The target was a nucleic acid-binding protein from Thermococcus.

Target sequence: MTSLFLDSNVIIEFAKDNPRAVELLEHIFKHSFTAFVNGIVYSEVFFIFIKAKTGKSYWELKKNKSLVKETAEEFLKSLFPMLSIPNFLEVTSEIILLSIEVSRKYGLLPNDALILATCKFYGIKYLVSLDDDFKEACKKEGIVLIDSVEKLKEELTERGIPAKGDKKT

Starting minibinder sequence: SRKHRIKMIVILMRKLIRQLKNGNLSEREIEKMIFLYKLLLDMFEDLEDEDDDDDDDDEDIEIAEELLEEFLEAIEEAAKKVKRR

Predicted starting complex, target first:
């Protein structure tokens, strides 16, 4: 059973009705994949959802707790199941230490570095994201960036399996 | 969109039901499933009460209602297994 880590980007793009994200997440959840998220993904998706629904700045939201309560109710009934049904991975102190090295090596911003470091720590080979910022780091770390159903199918067929490279060796 | 949300909820419920039938869930995992069941039931009750738009997602709503019954049954069976252990 293939393990996939879901970046906040793909869930946000699903919420925006991006056809590639919709098709990709539907395919992943319909089939026998093991999906993972962590607290970084949860926090990013929820905050972006609040901003999109309210149009308010961070400081305006701090002043208006009733607006946050209303938006949390909407989130609970919309995107929250997509974050709660996957397996939840903890962000440990070891992952934090790995993430600073990821930022030093690849220039990834803190949340992206924590996401990649989580994949490294748990040995998750596939990162699901439409964010091109991951491309170099994933390539260098042996993590496959999945940005479409076509890419996912390609990686899981005989043509997409590393055995092709082994045959040439 | 309401169409994509309903379709995704159907897909997620099928996955949860499979996990309940095939897994050795802890008591805490069963509590999470009960929470999700109540949440999804509440969502579908709200969707049934929403606007007069007669779109083609009525079939997915009917499937979701059927799956909610199956989900509750799967939770009850999984809870029995935990008590027997």
């Amino acid at each position: 059973m293939t393990s996939l880590f879901l970046d906040s980007n793909v869930i946000i793009e699903f919420a925006k009705d991006n056809p590639r994200a919709v098709e990709l997440l539907e395919h992943i959840f319909k089939h026998s994949f093991t999906a993972f998220v962590n607290g970084i993904v949860y926090s990013e998706v929820f905050f972006i959802f609040i901003k999109a629904k309210t149009g308010k700045s961070y400081w305006e939201l701090k002043k208006n707790k009733s607006l946050v309560k209303e938006t949390a109710e909407e989130f609970l009934k919309s995107l929250f199941p997509m974050l709660s049904i996957p397996n939840f991975l903890e962000v440990t102190s070891e992952i934090i230490l790995l993430s600073i090295e990821v930022s030093r090596k690849y220039g990834l911003l803190p949340n992206d570095a924590l996401i990649l470091a989580t994949c490294k720590f748990y040995g998750i080979k596939y990162l699901v994201s439409l964010d091109d910022d991951f491309k170099e780091a994933c390539k260098k770390e042996g993590i496959v960036l999945i940005d479409s159903v076509e890419k996912l199918k390609e990686e899981l067929t005989e043509r997409g399996i590393p055995a092709k490279g082994d045959k040439k060796t | 969109s309401r169409k994509h949300r309903i379709k995704m909820i159907v897909i997620l419920m099928r996955k949860l039901i499979r996990q309940l039938k095939n897994g050795n869930l802890s008591e805490r995992e069963i509590e999470k499933m009960i929470f999700l069941y109540k949440l999804l039931l509440d969502m579908f009750e709200d969707l049934e009460d929403e606007d007069d738009d007669d779109d083609d997602d009525d079939e997915d709503i009917e499937i979701a209602e059927e799956l909610l019954e199956e989900f509750l049954e799967a939770i009850e069976e999984a809870a029995k297994k935990v008590k027997r252990r």

Every structure and every effect on binding described here was predicted by computation, not measured.

Trial 1 mutated the binder's serine 1 to glutamate and lysine 7 to alanine. Ser1 had made a backbone-mediated hydrogen bond to the target's Asp17, and Lys7 a salt bridge with the target's Glu26. Predicted affinity was lower, and the starting design remained the template, the basis for further mutations. The variant could not be placed reliably, but adding an acid near Asp17 and removing Glu26's partner were both plausible costs.

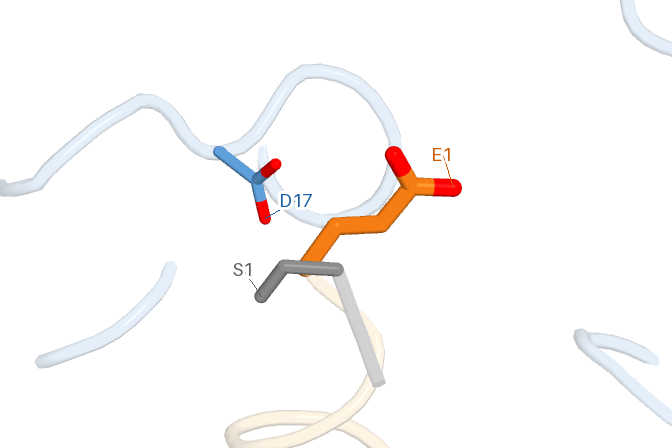
Serine 1 to glutamate beside the target's Asp17, with the old side chain in gray, the new one in orange and target residues in blue. Here and below, any dashes link polar atoms that lie close in one sampled model; a bond that most other predictions lack is treated as absent in the text.

Trial 2 changed arginine 5 to asparagine, methionine 8 to valine, isoleucine 11 to glutamine and methionine 43 to aspartate. Met8 had nestled among the target's Phe14, Leu25, Glu26, Phe29 and Met82, and Ile11 against its Glu26, Phe29 and Lys30. Met43 had rested on the target's Lys77, which Arg5 only grazed. Predicted affinity fell sharply. The binding mode was uncertain; a shorter residue at 8 and a polar one at 11 may have undermined the hydrophobic packing.

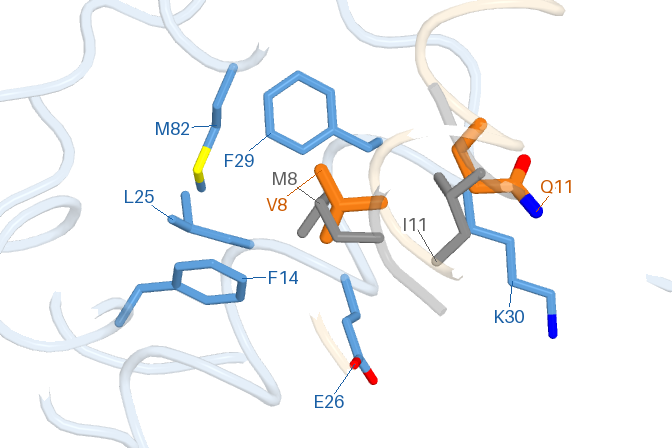
Methionine 8 to valine and isoleucine 11 to glutamine, with the target's Phe14, Leu25, Glu26, Phe29, Lys30 and Met82.

In trial 3, leucine 12 went to arginine and leucine 16 to phenylalanine. Both leucines had touched the target's Ile85, and Leu12 also its Phe29. The pair was predicted to be severely damaging. No dependable complex emerged, but a charge and a bulky ring probably suited this nonpolar patch poorly.

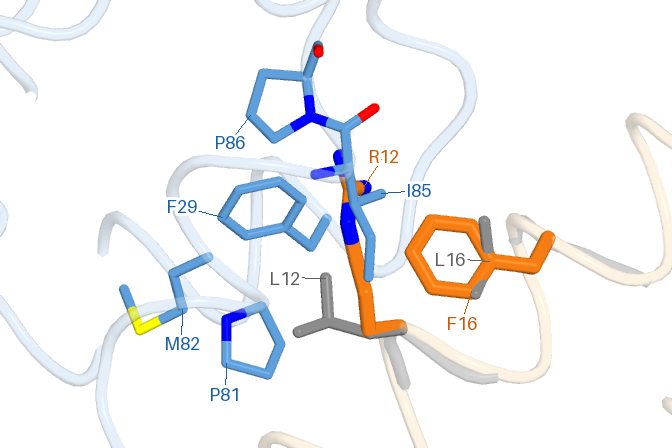
Leucine 12 to arginine and leucine 16 to phenylalanine, overlaid on the earlier design's pose near the target's Phe29, Pro81, Met82 and Ile85.

Trial 4 paired lysine 15 to glutamate with methionine 43 to phenylalanine. Lys15 had lain against the target's Phe29 and hydrogen-bonded to its Phe33 backbone, while Met43 met its Lys77. This was a much poorer predicted binder, with no clear placement. Glutamate cannot donate a hydrogen bond as lysine does, which may have contributed.

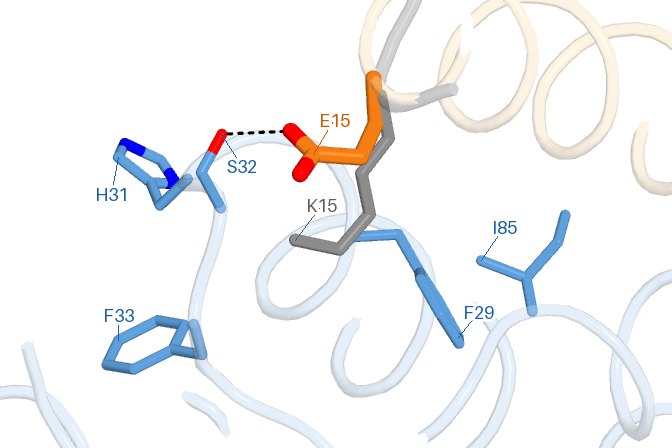
Lysine 15 to glutamate near the target's Phe29, His31 and Phe33.

Trial 5 took leucine 12 to histidine and methionine 43 to aspartate, altering the contacts with the target's Phe29 and Ile85 and with its Lys77, respectively. Predicted affinity was far lower. The geometry was unresolved, though any attraction between aspartate and Lys77 apparently failed to offset the loss of two nonpolar side chains.

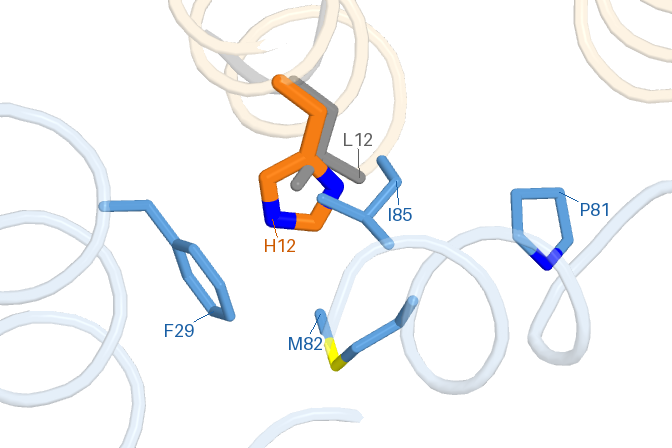
Leucine 12 to histidine among the target's Phe29, Pro81, Met82 and Ile85.

Trial 6 combined lysine 7 to alanine, methionine 8 to isoleucine, lysine 15 to phenylalanine and aspartate 46 to tyrosine. Lys7 and Asp46 had formed salt bridges with the target's Glu26 and Lys77, while Met8 and Lys15 both touched its Phe29. Predicted affinity fell steeply, and the model gave no trustworthy arrangement. Both ion pairs were necessarily lost, and branched isoleucine may have lacked methionine's reach.

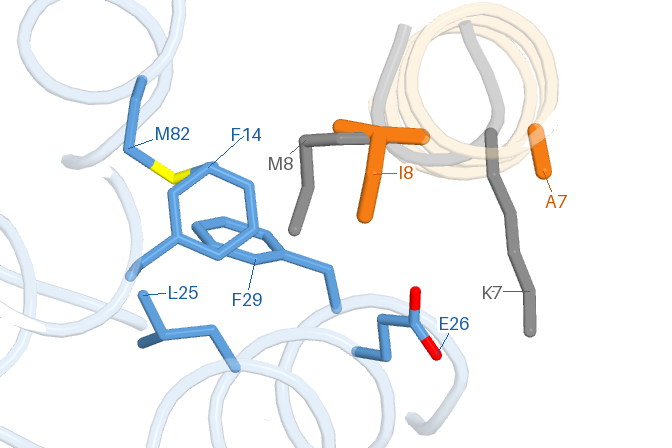
Methionine 8 to isoleucine and lysine 7 to alanine, with the target's Phe14, Leu25, Glu26, Phe29 and Met82.

Trial 7 changed serine 1 to threonine, histidine 4 to lysine, leucine 12 to phenylalanine and lysine 32 to tyrosine. Ser1 and His4 had hydrogen-bonded to the target's Asp17, Lys32 had bonded to its Ser84 backbone, and Leu12 had touched its Phe29 and Ile85. The variant was a far poorer predicted binder. With its position in doubt and the mutations so scattered, no single cause could be assigned.

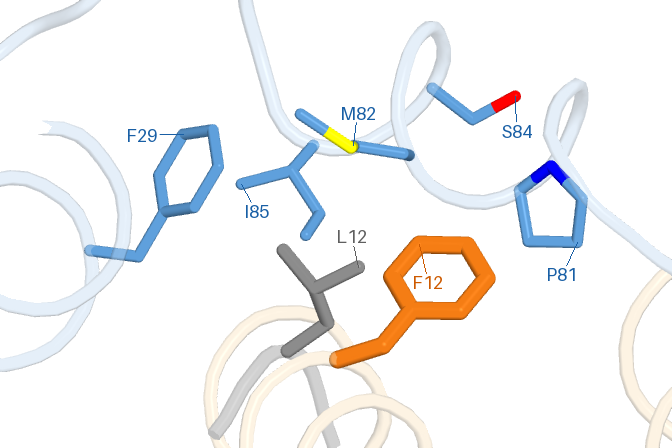
Leucine 12 to phenylalanine near the target's Phe29, Pro81, Met82 and Ile85.

In trial 8, methionine 8 became glycine and leucine 12 became phenylalanine. The original residues had flanked the target's Phe29, with Met8 extending to its Phe14 and Met82. The combination was predicted to be highly damaging. No convincing pose was found; glycine probably left a cavity and loosened the helix, which a larger neighbor could not remedy.

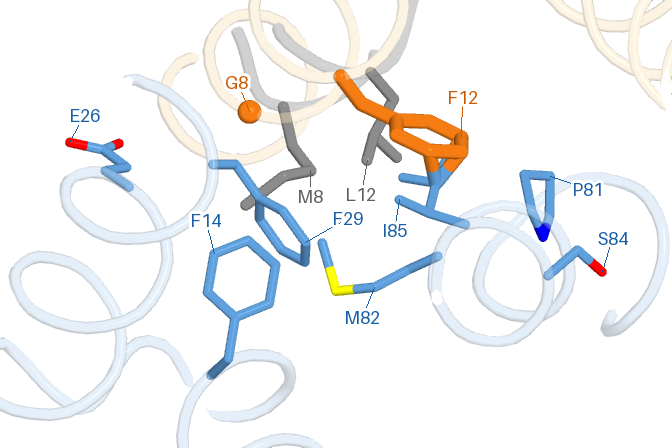
Methionine 8 to glycine and leucine 12 to phenylalanine, with the target's Phe14, Phe29, Met82 and Ile85.

Trial 9 mutated histidine 4 to asparagine and leucine 39 to isoleucine. His4 had hydrogen-bonded to the target's Asp17 and touched its Val22; Leu39, on the binder's second helix, had met its Leu76 and Phe80. Predicted affinity rose, and this became the template. Both new residues kept those partners, and the binder's Phe35 also reached Leu76. Retaining each site's chemistry while adjusting its shape may have refined the fit.

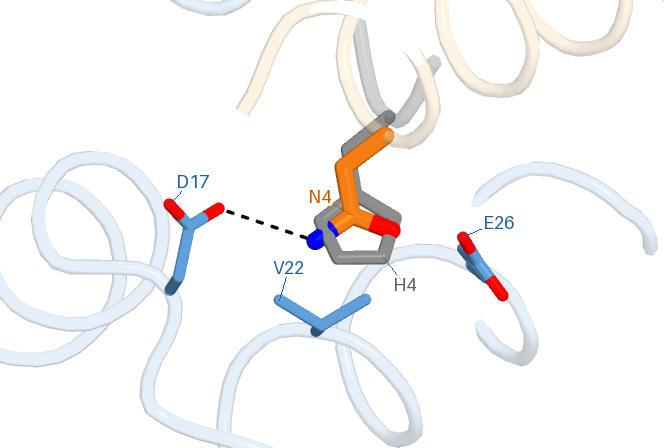
Histidine 4 to asparagine beside the target's Asp17, Val22 and Glu26.

Trial 10 changed arginine 5 to leucine, leucine 12 to phenylalanine, isoleucine 39 to methionine and aspartate 46 to isoleucine. Arg5 had no persistent partner; Leu12 had touched the target's Phe29 and Ile85, Ile39 its Leu76 and Phe80, and Asp46 its Lys77. Predicted affinity was much lower. Leu5 only brushed the target, Met39 traded Leu76 for Pro81, and Ile46 touched Lys77 without a salt bridge. Phe12 added the target's Pro81 and Met82, but the binder's Lys15 lost its packing, suggesting that the ring displaced its neighbor.

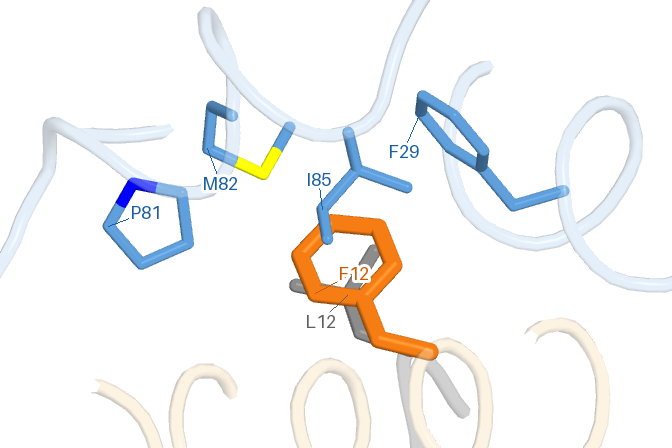
Leucine 12 to phenylalanine against the target's Phe29, Pro81, Met82 and Ile85.

Trial 11 paired serine 1 to aspartate with leucine 16 to phenylalanine. Ser1 had bonded to the target's Asp17, and Leu16 had leaned on its Ile85. A much poorer predicted binder resulted. Asp1 kept the backbone bond but brought a like charge close to Asp17. Phe16 moved to the target's Ser84, and the binder's Phe35 lost the target's Phe80. Repulsion and disturbed packing could both have contributed.

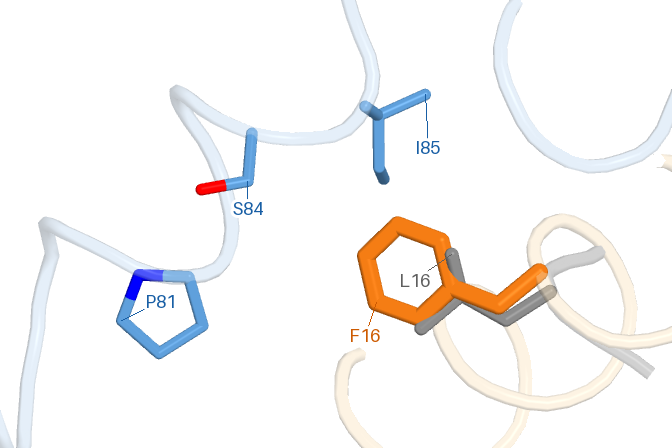
Leucine 16 to phenylalanine near the target's Pro81, Ser84 and Ile85.

Trial 12 mutated arginine 5 to methionine and lysine 7 to arginine. Arg5 had still lacked a regular partner, whereas Lys7 paired with the target's Glu26. The mutations were predicted to be advantageous and entered the template. Arg7 preserved the salt bridge, and Met5 settled against the target's Phe14, Ser78 and Leu79. The binder's Ile9 and Leu12 gained the target's Pro81 and Met82, respectively, though Lys15 and Phe35 shed some packing. Flexible methionine probably filled space that leucine had hardly reached, but its effect was not isolated.

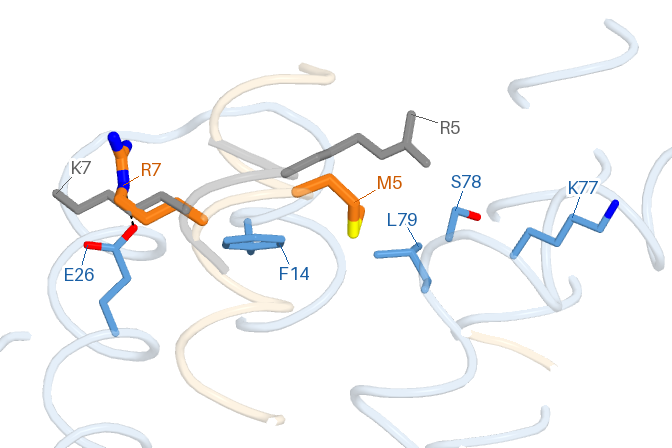
Arginine 5 to methionine and lysine 7 to arginine, with the target's Phe14, Glu26, Ser78 and Leu79.

Trial 13 took methionine 43 to tyrosine and phenylalanine 71 to histidine. Met43 had rested on the target's Lys77, while Phe71, on the third helix, lay outside the interface. Predicted affinity was essentially unchanged, and the template was kept. Tyr43 still met Lys77, His71 found no partner, and nearby packing shifted. The lysine's aliphatic stem seemed to accept a ring as readily as methionine.

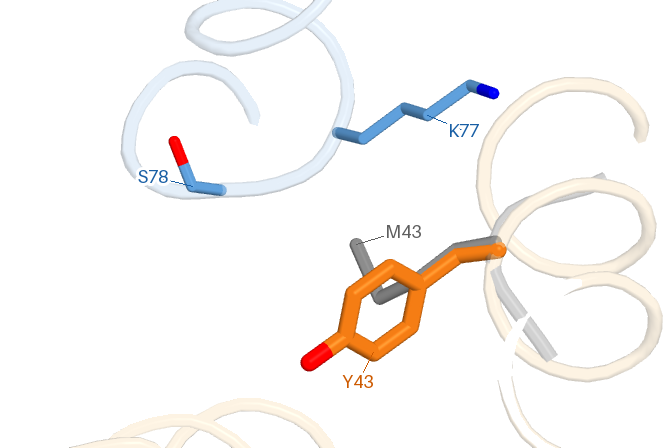
Methionine 43 to tyrosine beside the target's Lys77 and Ser78.

Trial 14 combined aspartate 42 to glutamate with methionine 43 to tyrosine. Both original residues had engaged the target's Lys77, Asp42 through a salt bridge close to the target's similarly charged Glu73. Predicted affinity fell. Glu42 kept the bridge and Tyr43 the packing, but despite gains elsewhere, the binder's Met5 and Ile9 lost the target's Leu79 and Pro81. Since Tyr43 had appeared tolerated, the longer acid was the likelier cause, perhaps by shifting the helices.

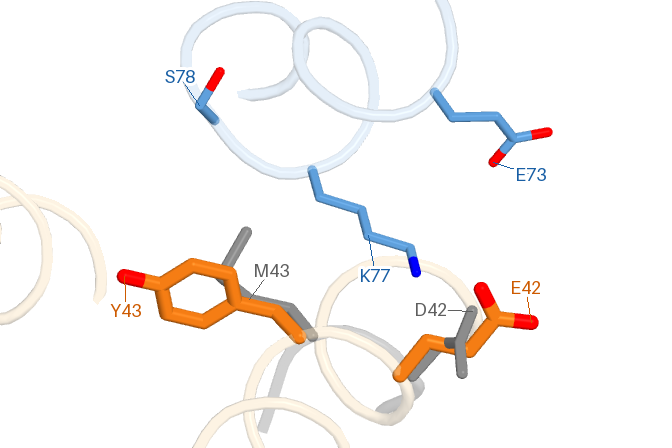
Aspartate 42 to glutamate and methionine 43 to tyrosine, with the target's Glu73, Lys77 and Ser78.

Trial 15 changed glutamine 19 to aspartate, aspartate 57 to asparagine, alanine 64 to methionine and glutamate 76 to alanine. None had consistently touched the target. Predicted affinity was higher, making this the template. The new residues also stayed clear, so direct contacts did not explain the gain. Elsewhere, the binder's Leu12 reached the target's Pro81, Arg18 bonded to the target's Phe29 backbone, and Lys15 exchanged its bond to Phe33 for packing on Ile85. An indirect adjustment of the fold was possible.

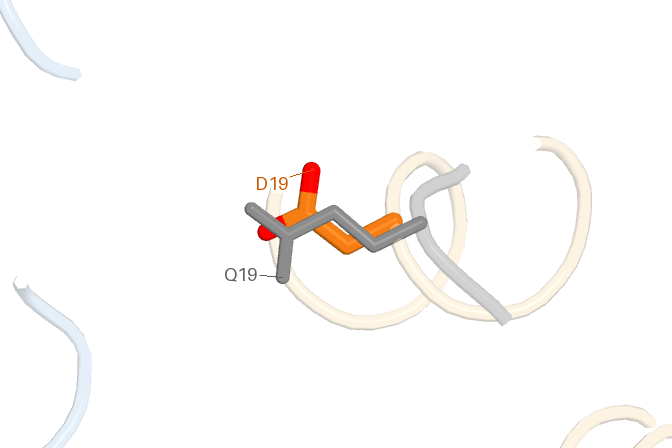
Glutamine 19 to aspartate, with no target residue near enough to draw.

Trial 16 mutated methionine 5 to alanine and methionine 8 to tyrosine. Both had touched the target's Phe14, with Met5 also on its Ser78 and Leu79, and Met8 on its Leu25, Glu26, Phe29 and Met82. Predicted affinity fell a long way. Ala5 lost contact, while Tyr8 left Leu25, Glu26 and Phe29 and hydrogen-bonded to the Ser78 and Met82 backbones. The binder's Ser1 and Asn4 also lost contacts. The new bonds apparently could not replace the nonpolar packing.

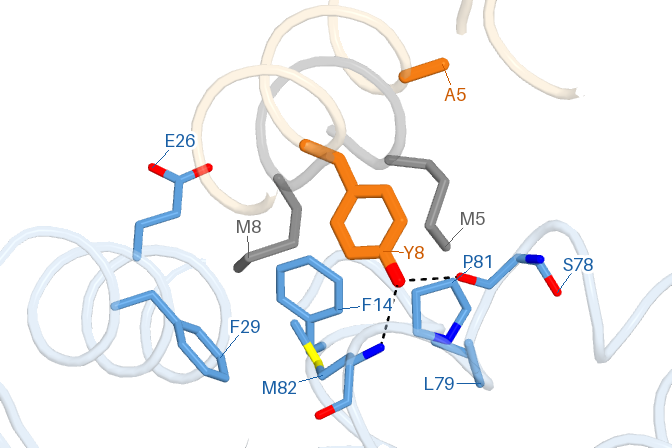
Methionine 5 to alanine and methionine 8 to tyrosine, with the target's Phe14, Phe29, Ser78, Leu79 and Met82.

Trial 17 paired lysine 15 to tyrosine with methionine 43 to asparagine. Lys15 had lain across the target's Phe29 and Ile85, and Met43 against its Lys77. This was a poorer predicted binder. Both replacements kept those partners and added hydrogen bonds to the target's backbone, Tyr15 at Phe33 and Ala35, and Asn43 at Lys77. However, the binder's Met8 lost Phe29 and Ile9 lost Pro81, so gains at the edge may have cost central packing.

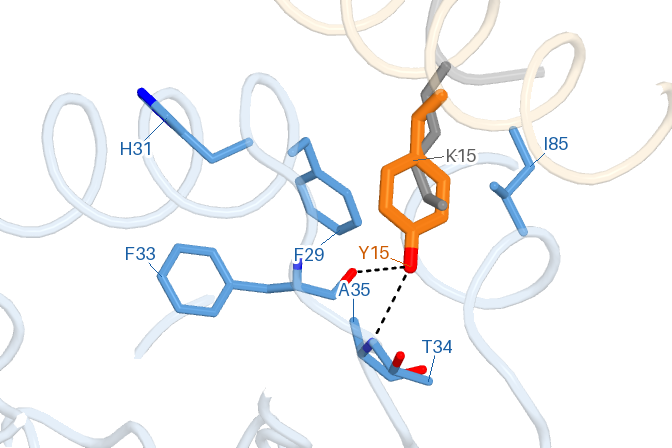
Lysine 15 to tyrosine near the target's Phe29, Phe33, Ala35 and Ile85.

The best design was the template from trial 15, which also carried the mutations of trials 9 and 12. Its predicted affinity was far higher than the starting design's, and its interface was modelled with confidence.

Final sequence: SRKNMIRMIVILMRKLIRDLKNGNLSEREIEKMIFLYKILLDMFEDLEDEDDDDDDNDEDIEIMEELLEEFLEAIAEAAKKVKRR

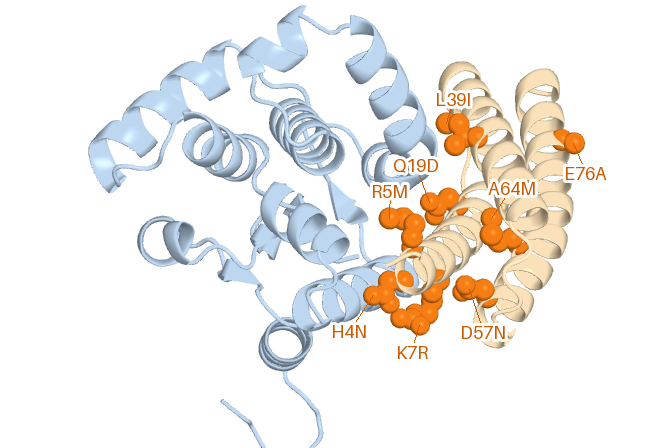
The final complex, with the target in pale blue, the binder in pale orange and side chains that differ from the start as orange spheres.

The predictions favored flexible or aliphatic side chains on the binder's first helix, covering the target's Phe14, Phe29, Pro81, Met82 and Ile85: methionine at 5 and 8, isoleucine at 9 and 11, and leucine at 12 and 16. On the second helix, Phe35 and Ile39 covered the target's Leu76 and Phe80. Around this core, the favored design placed Ser1 and Asn4 by the target's Asp17, Arg7 opposite its Glu26, Lys15 and Arg18 at its Phe29, and Lys32 at its Ser84. Asp42 and Asp46 paired with the target's Lys77, against which position 43 accepted methionine or tyrosine.

Although mutations were never tested singly, the predictions argued against replacing Met8 or Leu12, putting a ring at 15 or 16, placing an acid at 1, removing the charges at 7 and 46, or lengthening Asp42. Extra hydrogen bonds were not favored when they came at the expense of central hydrophobic packing.